# Fitting a nanobody to L-rhamnose mutarotase

A phenylalanine on a β-strand of L-rhamnose mutarotase, a sugar-interconverting enzyme here from Actinomycetes, offers a binder both a ring to lean against and a backbone to pair with.

Target sequence: MRVALHSVLKEGQESGYEREHATVPADLLESLGRAGITNWRIWRSGRHLFHLVDCEDFAATMAALDEDPVNHRWQEFIGAYVDHFETTAGSPVEGSAQMALGEVWELRAQAAQAGGDAG

Starting nanobody: QVQLQESGGGLVQAGGSLRLSCAASGNTLNILISGWYRQAPGKEREFVAGISVFGGTNYADSVKGRFTISRDNAKNTVYLQMNSLKPEDTAVYYCAVSFNPFVPSSGNVDYWGQGTQVTVSS

Folding the sequences together gives this model.
Amino acid sequence: MRVALHSVLKEGQESGYEREHATVPADLLESLGRAGITNWRIWRSGRHLFHLVDCEDFAATMAALDEDPVNHRWQEFIGAYVDHFETTAGSPVEGSAQMALGEVWELRAQAAQAGGDAG
Amino acid sequence: QVQLQESGGGLVQAGGSLRLSCAASGNTLNILISGWYRQAPGKEREFVAGISVFGGTNYADSVKGRFTISRDNAKNTVYLQMNSLKPEDTAVYYCAVSFNPFVPSSGNVDYWGQGTQVTVSS
């Protein structure tokens, strides 16, 4: 599954956040993989971060990371930079705890349907 | 704004049990982690237990196997079941919440409760 998230940095923490993500610890990469994450991309605009997470089961992944000591150390450290994650009542992605953004449009889905609708 | 109200503290003999409750009100949709900290006289406030909106739990080593954190989403209430209590567990227990989905340090806590006293007599 693919989950889009939106988080907000604390004021003045933008460059520090980017610096700390230039290379994350190798044991963190191993923990993310064990939890079922196959990719995670982060974009920044000002204090706003946009995440795209590829994983098999987002809720199970997050629950596993909650209990992972390597992730705890990383999150305690990086949490000094992050103010909050945005939540949305009625989020369309089950198991996202209202964190997932609603997808507005996907080209490949429309293109695949157009091939079926050409009749 | 989030308001937190603890309850369930009191006096108990060593080996006994207590159940703490923390009811949250206000802007509760943004709460992504809830937890408990405690502070004994003359000591720093320390992490006890946390639970995320995904159900993942975390405990301080000193309480593992004796304390259980749980959440009732319908009531916006978090519970701490405290079994096999020892005099060393005597402290003011604070409910804490974070708008960040990762394990709270004290610096990541967005709102604190007022605290409830737990006293364990020998």

Numbering runs sequentially along each chain, not by an antibody scheme. Nothing here is measured: the structures are computed, and each outcome reflects how a prediction model rates a variant's interface.

That phenylalanine is target F85. In the starting design, which serves as the first lead, CDR3 gathers around it, CDR1 lies by target T87, and CDR2 rests between a helix and a loop of the target.

## 1. S52N + F102E

Binder S52 hydrogen-bonds to target D66, while F102 rests on target Q75 and F85. What does S52N + F102E do?

Predicted affinity decreases sharply, and the model finds no reliable placement for the nanobody. Putting a charge where a ring meets F85 may be costly, though N52 could also be responsible.

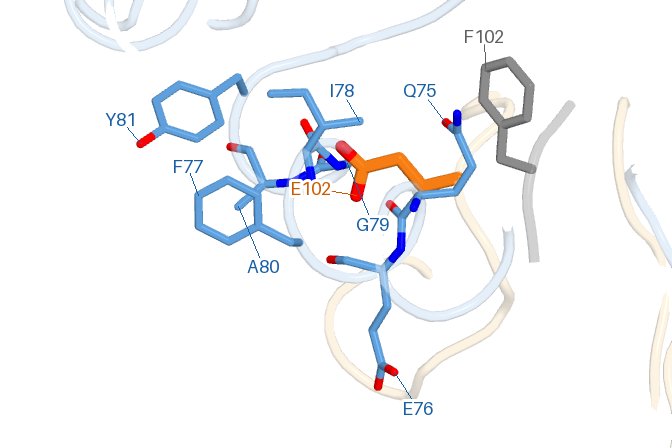
F102E is overlaid on the earlier pose near target Q75, E76 and G79, with the old side chain gray, the new one orange and target residues blue. Here and below, any dashes link polar atoms that lie close in one sampled model; the discussion ignores those that don't recur across predictions.

## 2. N58F

Binder N58 in CDR2 lies against target H72. How does N58F fare?

It scores above the starting design and becomes the current lead. The new ring also meets H72, perhaps offering the histidine a broader surface. Elsewhere, binder N100 gains contact with target V82, and F102 leaves target F85.

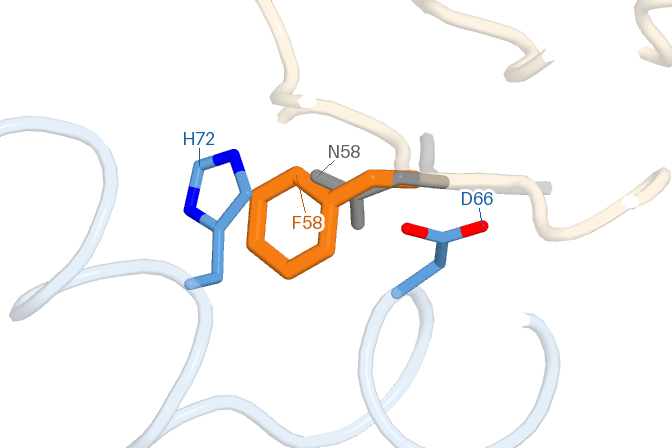
N58F is shown with target D66 and H72.

## 3. I31S

Binder I31 in CDR1 only grazes target Q98. What follows from I31S?

The variant is far less likely to bind, by the model, and has no dependable pose. So faint a contact does not explain this; isoleucine may instead support the shape of CDR1.

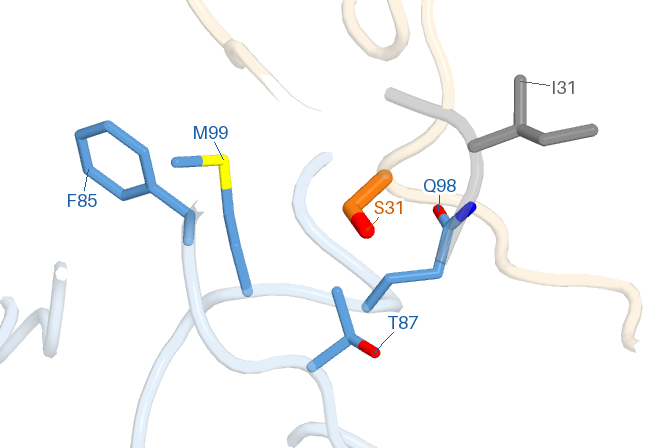
I31S is overlaid on the earlier pose near target F85, T87, Q98 and M99.

## 4. L29R + G56Y + F58L

Binder L29 brushes target T87, A89 and Q98, G56 skims target A63, D66 and E67, and binder F58 meets target H72. Where does L29R + G56Y + F58L land?

It scores far below the current lead, with no settled binding arrangement. Tyrosine in place of tiny glycine might crowd the helix, but the replacements cannot be judged separately.

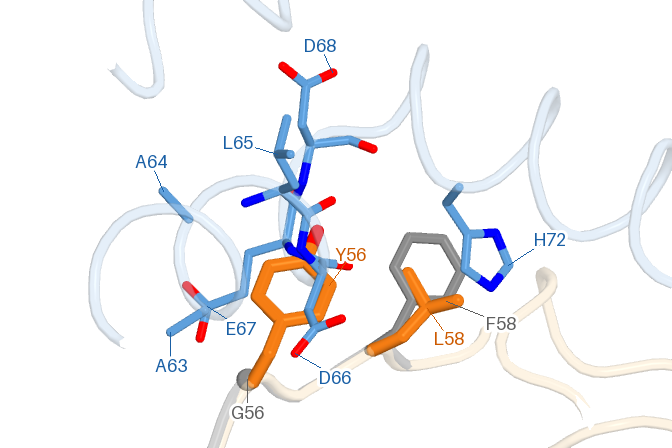
G56Y + F58L is overlaid on the earlier pose beside target A63, D66, E67 and H72.

## 5. I31L

What happens with I31L, which swaps the binder isoleucine at the fringe of target Q98 for its isomer?

This replacement is predicted to diminish binding greatly, leaving the pose uncertain. Since serine and leucine both fare poorly, the loop may depend on isoleucine's β-branched shape, beyond its hydrophobicity.

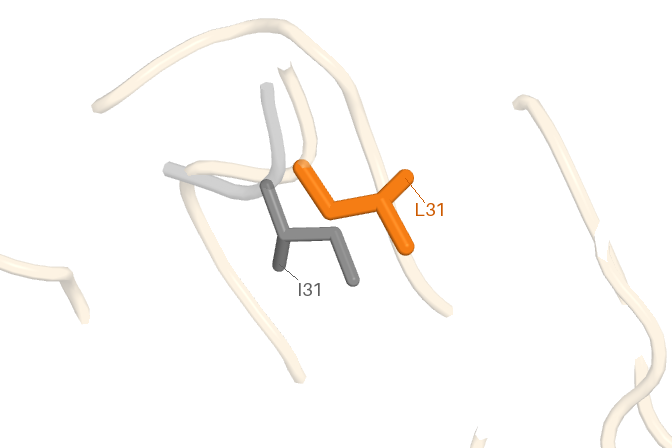
I31L is shown with no target residue close enough to draw.

## 6. L29R + P104I

Binder L29 lightly touches target T87, A89 and Q98, while P104 in CDR3 has no lasting target contact. What comes of L29R + P104I?

Predicted affinity increases greatly, and both replacements join the current lead. R29 now settles against those same loop residues, plausibly because its long, polar-tipped chain suits them. I104 makes no steady contact but could alter CDR3's shape, so neither earns sole credit.

Target D66 gains a hydrogen bond from the binder's G56 backbone and contact with binder F58, while the T57 backbone loses its bond to target E67.

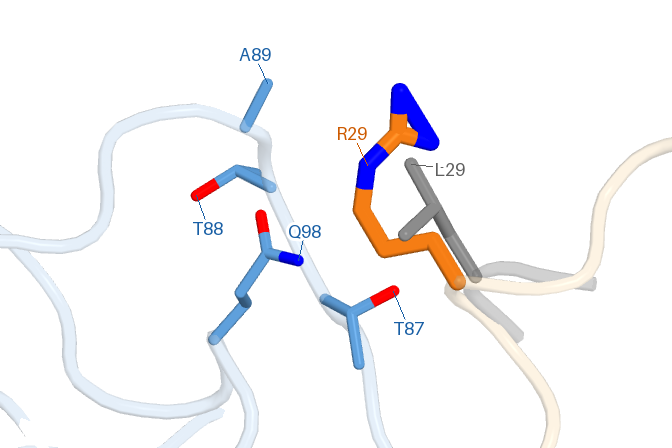
L29R is shown with target T87, T88, A89 and Q98.

## 7. N100Q + P101M + S105R

In the binder's CDR3, N100 touches target F85, P101 sits on target F85 and M99, and S105 meets target E76. How does N100Q + P101M + S105R compare?

It scores far below the current lead. Q100 hydrogen-bonds to the backbone of target G79 and V82, M101 adds target M62, and R105 stays on E76. However, the nanobody shifts, parting R29 from target A89 and Q98, and V53 from target A97. The local gains may come at the expense of overall fit.

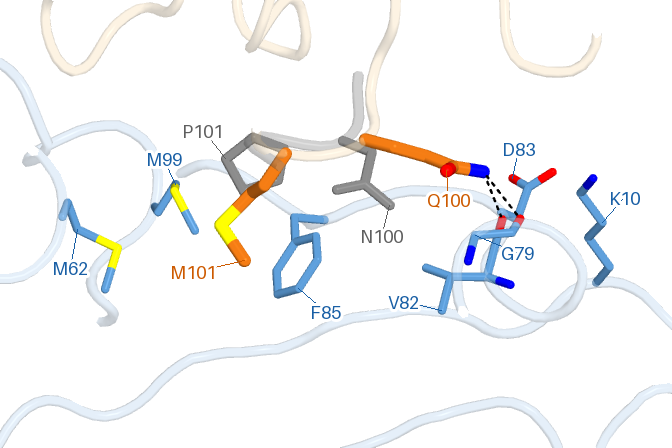
N100Q + P101M is shown with target M62, G79, V82, F85 and M99.

## 8. N30V + F58N + F99R

Binder N30 hydrogen-bonds to target T87, and binder F58 leans on target D66. F99 in CDR3 lies on target H84 and pairs backbones with target F85. What is the effect of N30V + F58N + F99R?

The combination is predicted to boost binding and becomes the current lead. R99 preserves the strand contacts and adds a salt bridge to target D83, while V30 and N58 only graze target T87 and H72, respectively. The charge pairing is a likely contributor, though this step does not isolate it.

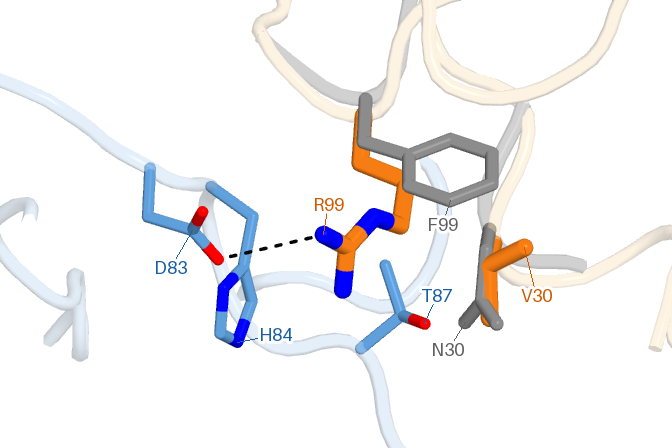
N30V + F99R is shown with target D83, H84 and T87.

## 9. R99E

Binder R99 engages target D83, H84 and the F85 backbone. What does reversing its charge with R99E do?

By the model, the nanobody becomes much less likely to bind, and no trustworthy pose emerges. Glutamate probably repels D83, the acid that arginine attracts.

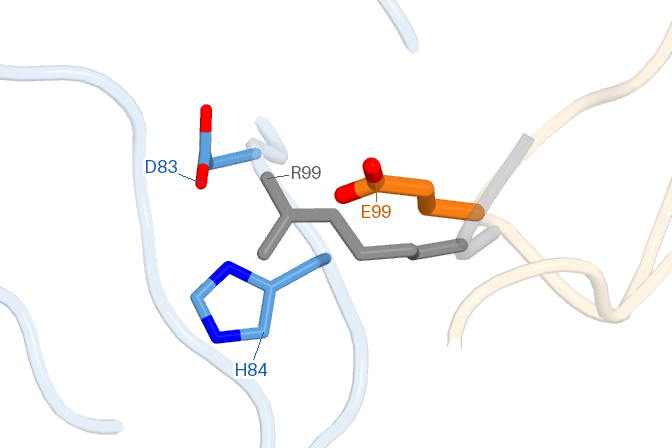
R99E is shown with target D83 and H84.

## 10. R29Q + V30T + G56K

Binder R29 rests on target Q98 and bonds through its backbone to target T87, which V30 brushes. The binder's G56 backbone bonds to target D66. How does R29Q + V30T + G56K perform?

Predicted affinity decreases steeply. The Q29 backbone bonds to T87 and Q98, T30 remains peripheral, and K56 trades the D66 bond for packing and a salt bridge to target E67. Binder V53 and F54 lose target A97, and P101 loses target M62, so lost nonpolar packing may outweigh the new polar contacts.

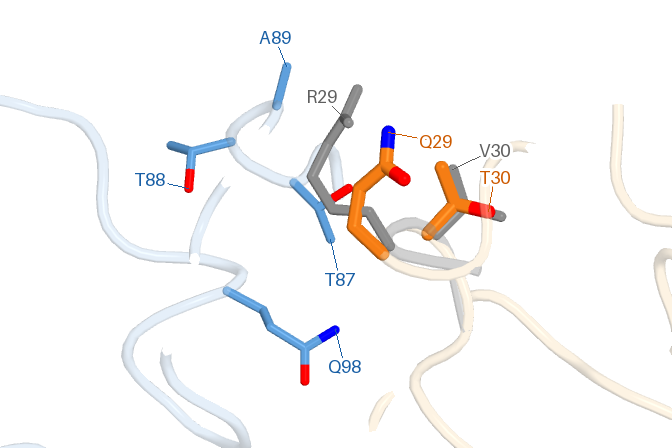
R29Q + V30T is shown with target T87, T88, A89 and Q98.

## 11. V30N + R99G + P101I

Binder V30 skims target T87, R99 holds target D83, H84 and F85, and P101 nestles against target M62, F85 and M99. What results from V30N + R99G + P101I?

The variant scores far below the current lead. N30 regains its bond to T87, but G99 retains only the backbone pairing and I101 misses M62. This suggests that strand pairing needs support from the surrounding side chains.

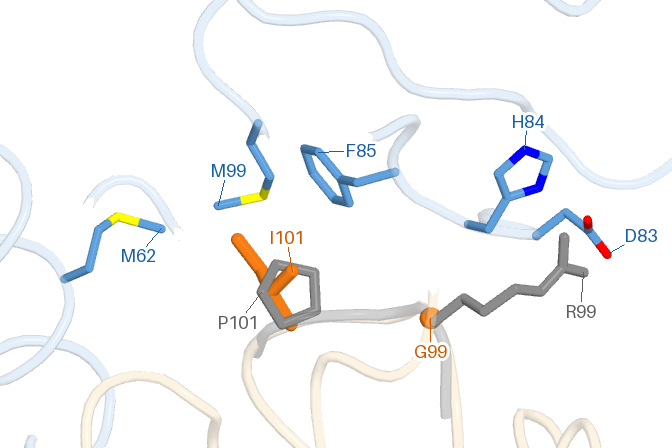
R99G + P101I is shown with target M62, D83, H84, F85 and M99.

## 12. V53A

Binder V53 in CDR2 sits against target A97. What does V53A change?

It is predicted to diminish binding severely. A53 forms a backbone bond with target G95 and CDR1 rearranges its contacts with target Q98, but A97 loses both this side chain and binder F54, and P101 leaves target M62. Valine's bulk may keep this patch aligned.

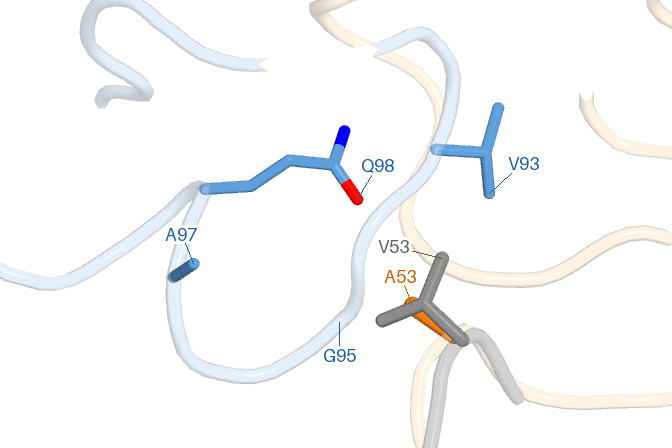
V53A is shown with target V93, G95, A97 and Q98.

## 13. F54Q + P101A

Binder F54 lies among target F58, M62, S96, A97 and M99, and binder P101 meets target M62, F85 and M99. How does F54Q + P101A turn out?

The pair is far less likely to bind, by the model. Q54 touches only target M62, A63 and S96, while A101 no longer reaches M62. A polar amide and a smaller side chain probably cover this hydrophobic patch poorly, though their shares are unknown.

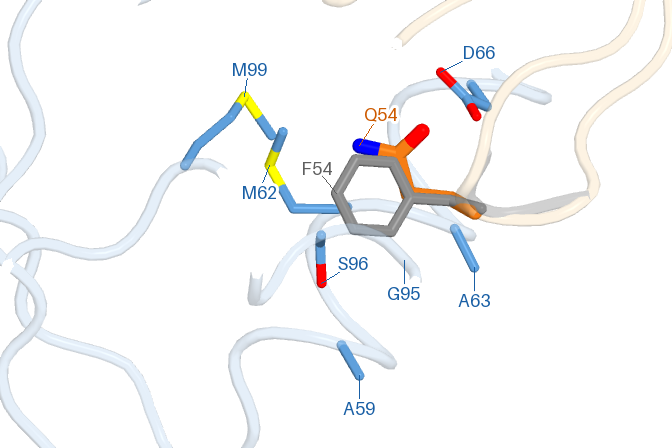
F54Q is shown with target M62, A63, S96 and M99.

## 14. R99E + P101W

With binder R99 along target D83 to F85, and P101 against target M62, F85 and M99, what does R99E + P101W bring?

Predicted affinity decreases drastically, and the model cannot place the nanobody with confidence. R99E does this alone in step 9, so little can be inferred about tryptophan.

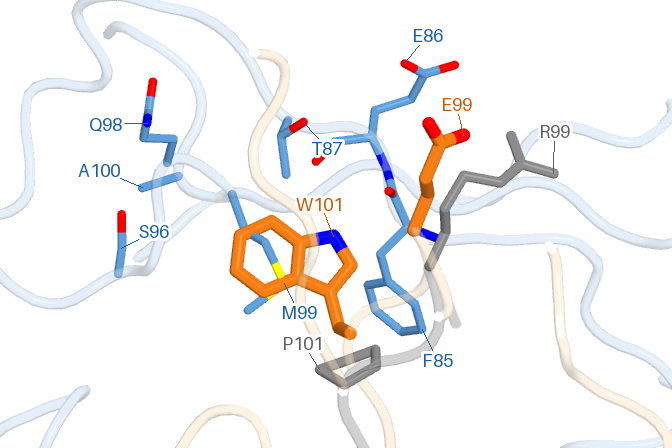
R99E + P101W is overlaid on the earlier pose near target F85, T87, Q98 and M99.

## 15. T57S + R99K

Binder T57 just reaches target E67, and R99 bridges to target D83 beside H84 and F85. Where does T57S + R99K stand?

It scores far below the current lead. S57 still grazes E67, and K99 keeps H84 and F85 but lacks the salt bridge; binder R29 also slips off target Q98. Arginine's reach and forked tip may matter beyond its charge, although T57S could contribute.

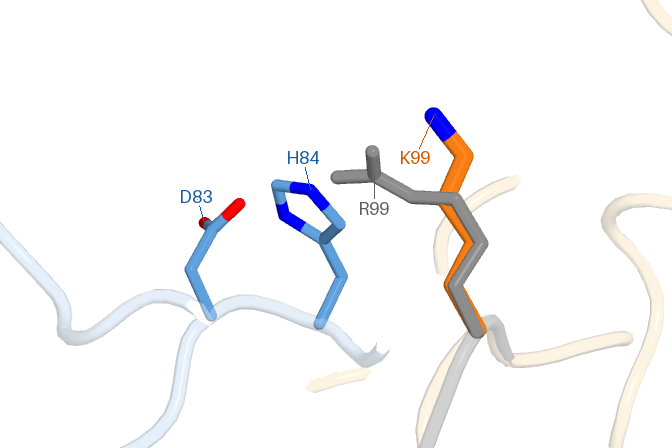
R99K is shown with target D83 and H84.

## 16. R29Q + L32I + N100D

Binder R29 contacts target T87 and Q98, L32 lies on target T87 and M99, and N100 brushes target G79 and V82. What does R29Q + L32I + N100D yield?

These replacements are predicted to diminish binding greatly. Q29 keeps the backbone bond to T87 but loses Q98, I32 retains leucine's partners, and D100 faintly touches target V82 and F85. Such modest changes explain little, though losing arginine or adding an acid near target D83 may play a part.

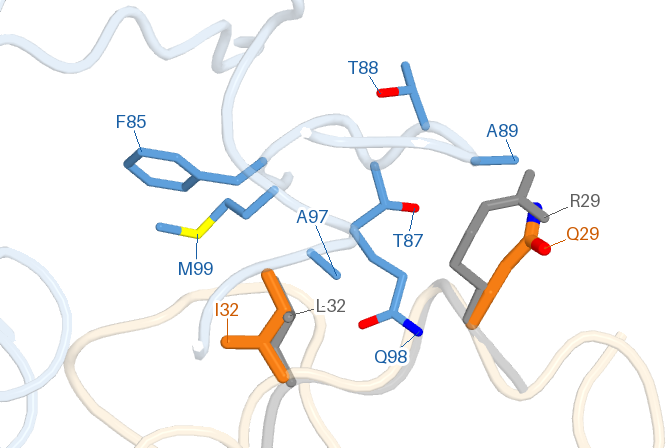
R29Q + L32I is shown with target F85, T87, Q98 and M99.

## What this target wants from a binder

The best design comes from step 8 and scores far above the start. It carries L29R + N30V + F99R + P104I, with binder position 58 back at asparagine.

Final nanobody: QVQLQESGGGLVQAGGSLRLSCAASGNTRVILISGWYRQAPGKEREFVAGISVFGGTNYADSVKGRFTISRDNAKNTVYLQMNSLKPEDTAVYYCAVSRNPFVISSGNVDYWGQGTQVTVSS

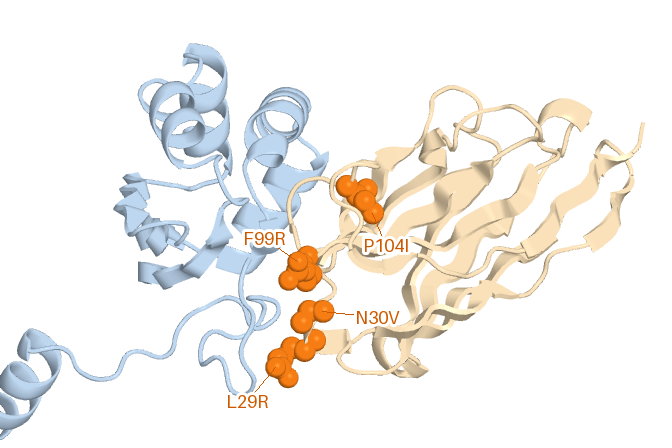
The final complex shows the target in pale blue and the binder in pale orange, with side chains that differ from the start as orange spheres.

Along the target strand, the predictions favor arginine at binder position 99, pairing backbones with F85, lying on H84 and bridging to D83. Over the hydrophobic patch of target M62, F85, A97 and M99, they favor the nonpolar shapes of binder V53, F54, P101 and F102. At the rim, the preferred design has a long arginine at binder 29 and leucine at 32 beside target T87, with small S52 and G56 hydrogen-bonding to target D66.

The predictions argue against an acid at binder 99, trimming V53, or replacing I31 despite its scant contact. Combinations that put polar residues at binder 54 or 102, or bulky ones at 56, also fare poorly. In these models, extra hydrogen bonds do not appear to make up for disturbed packing around target A97.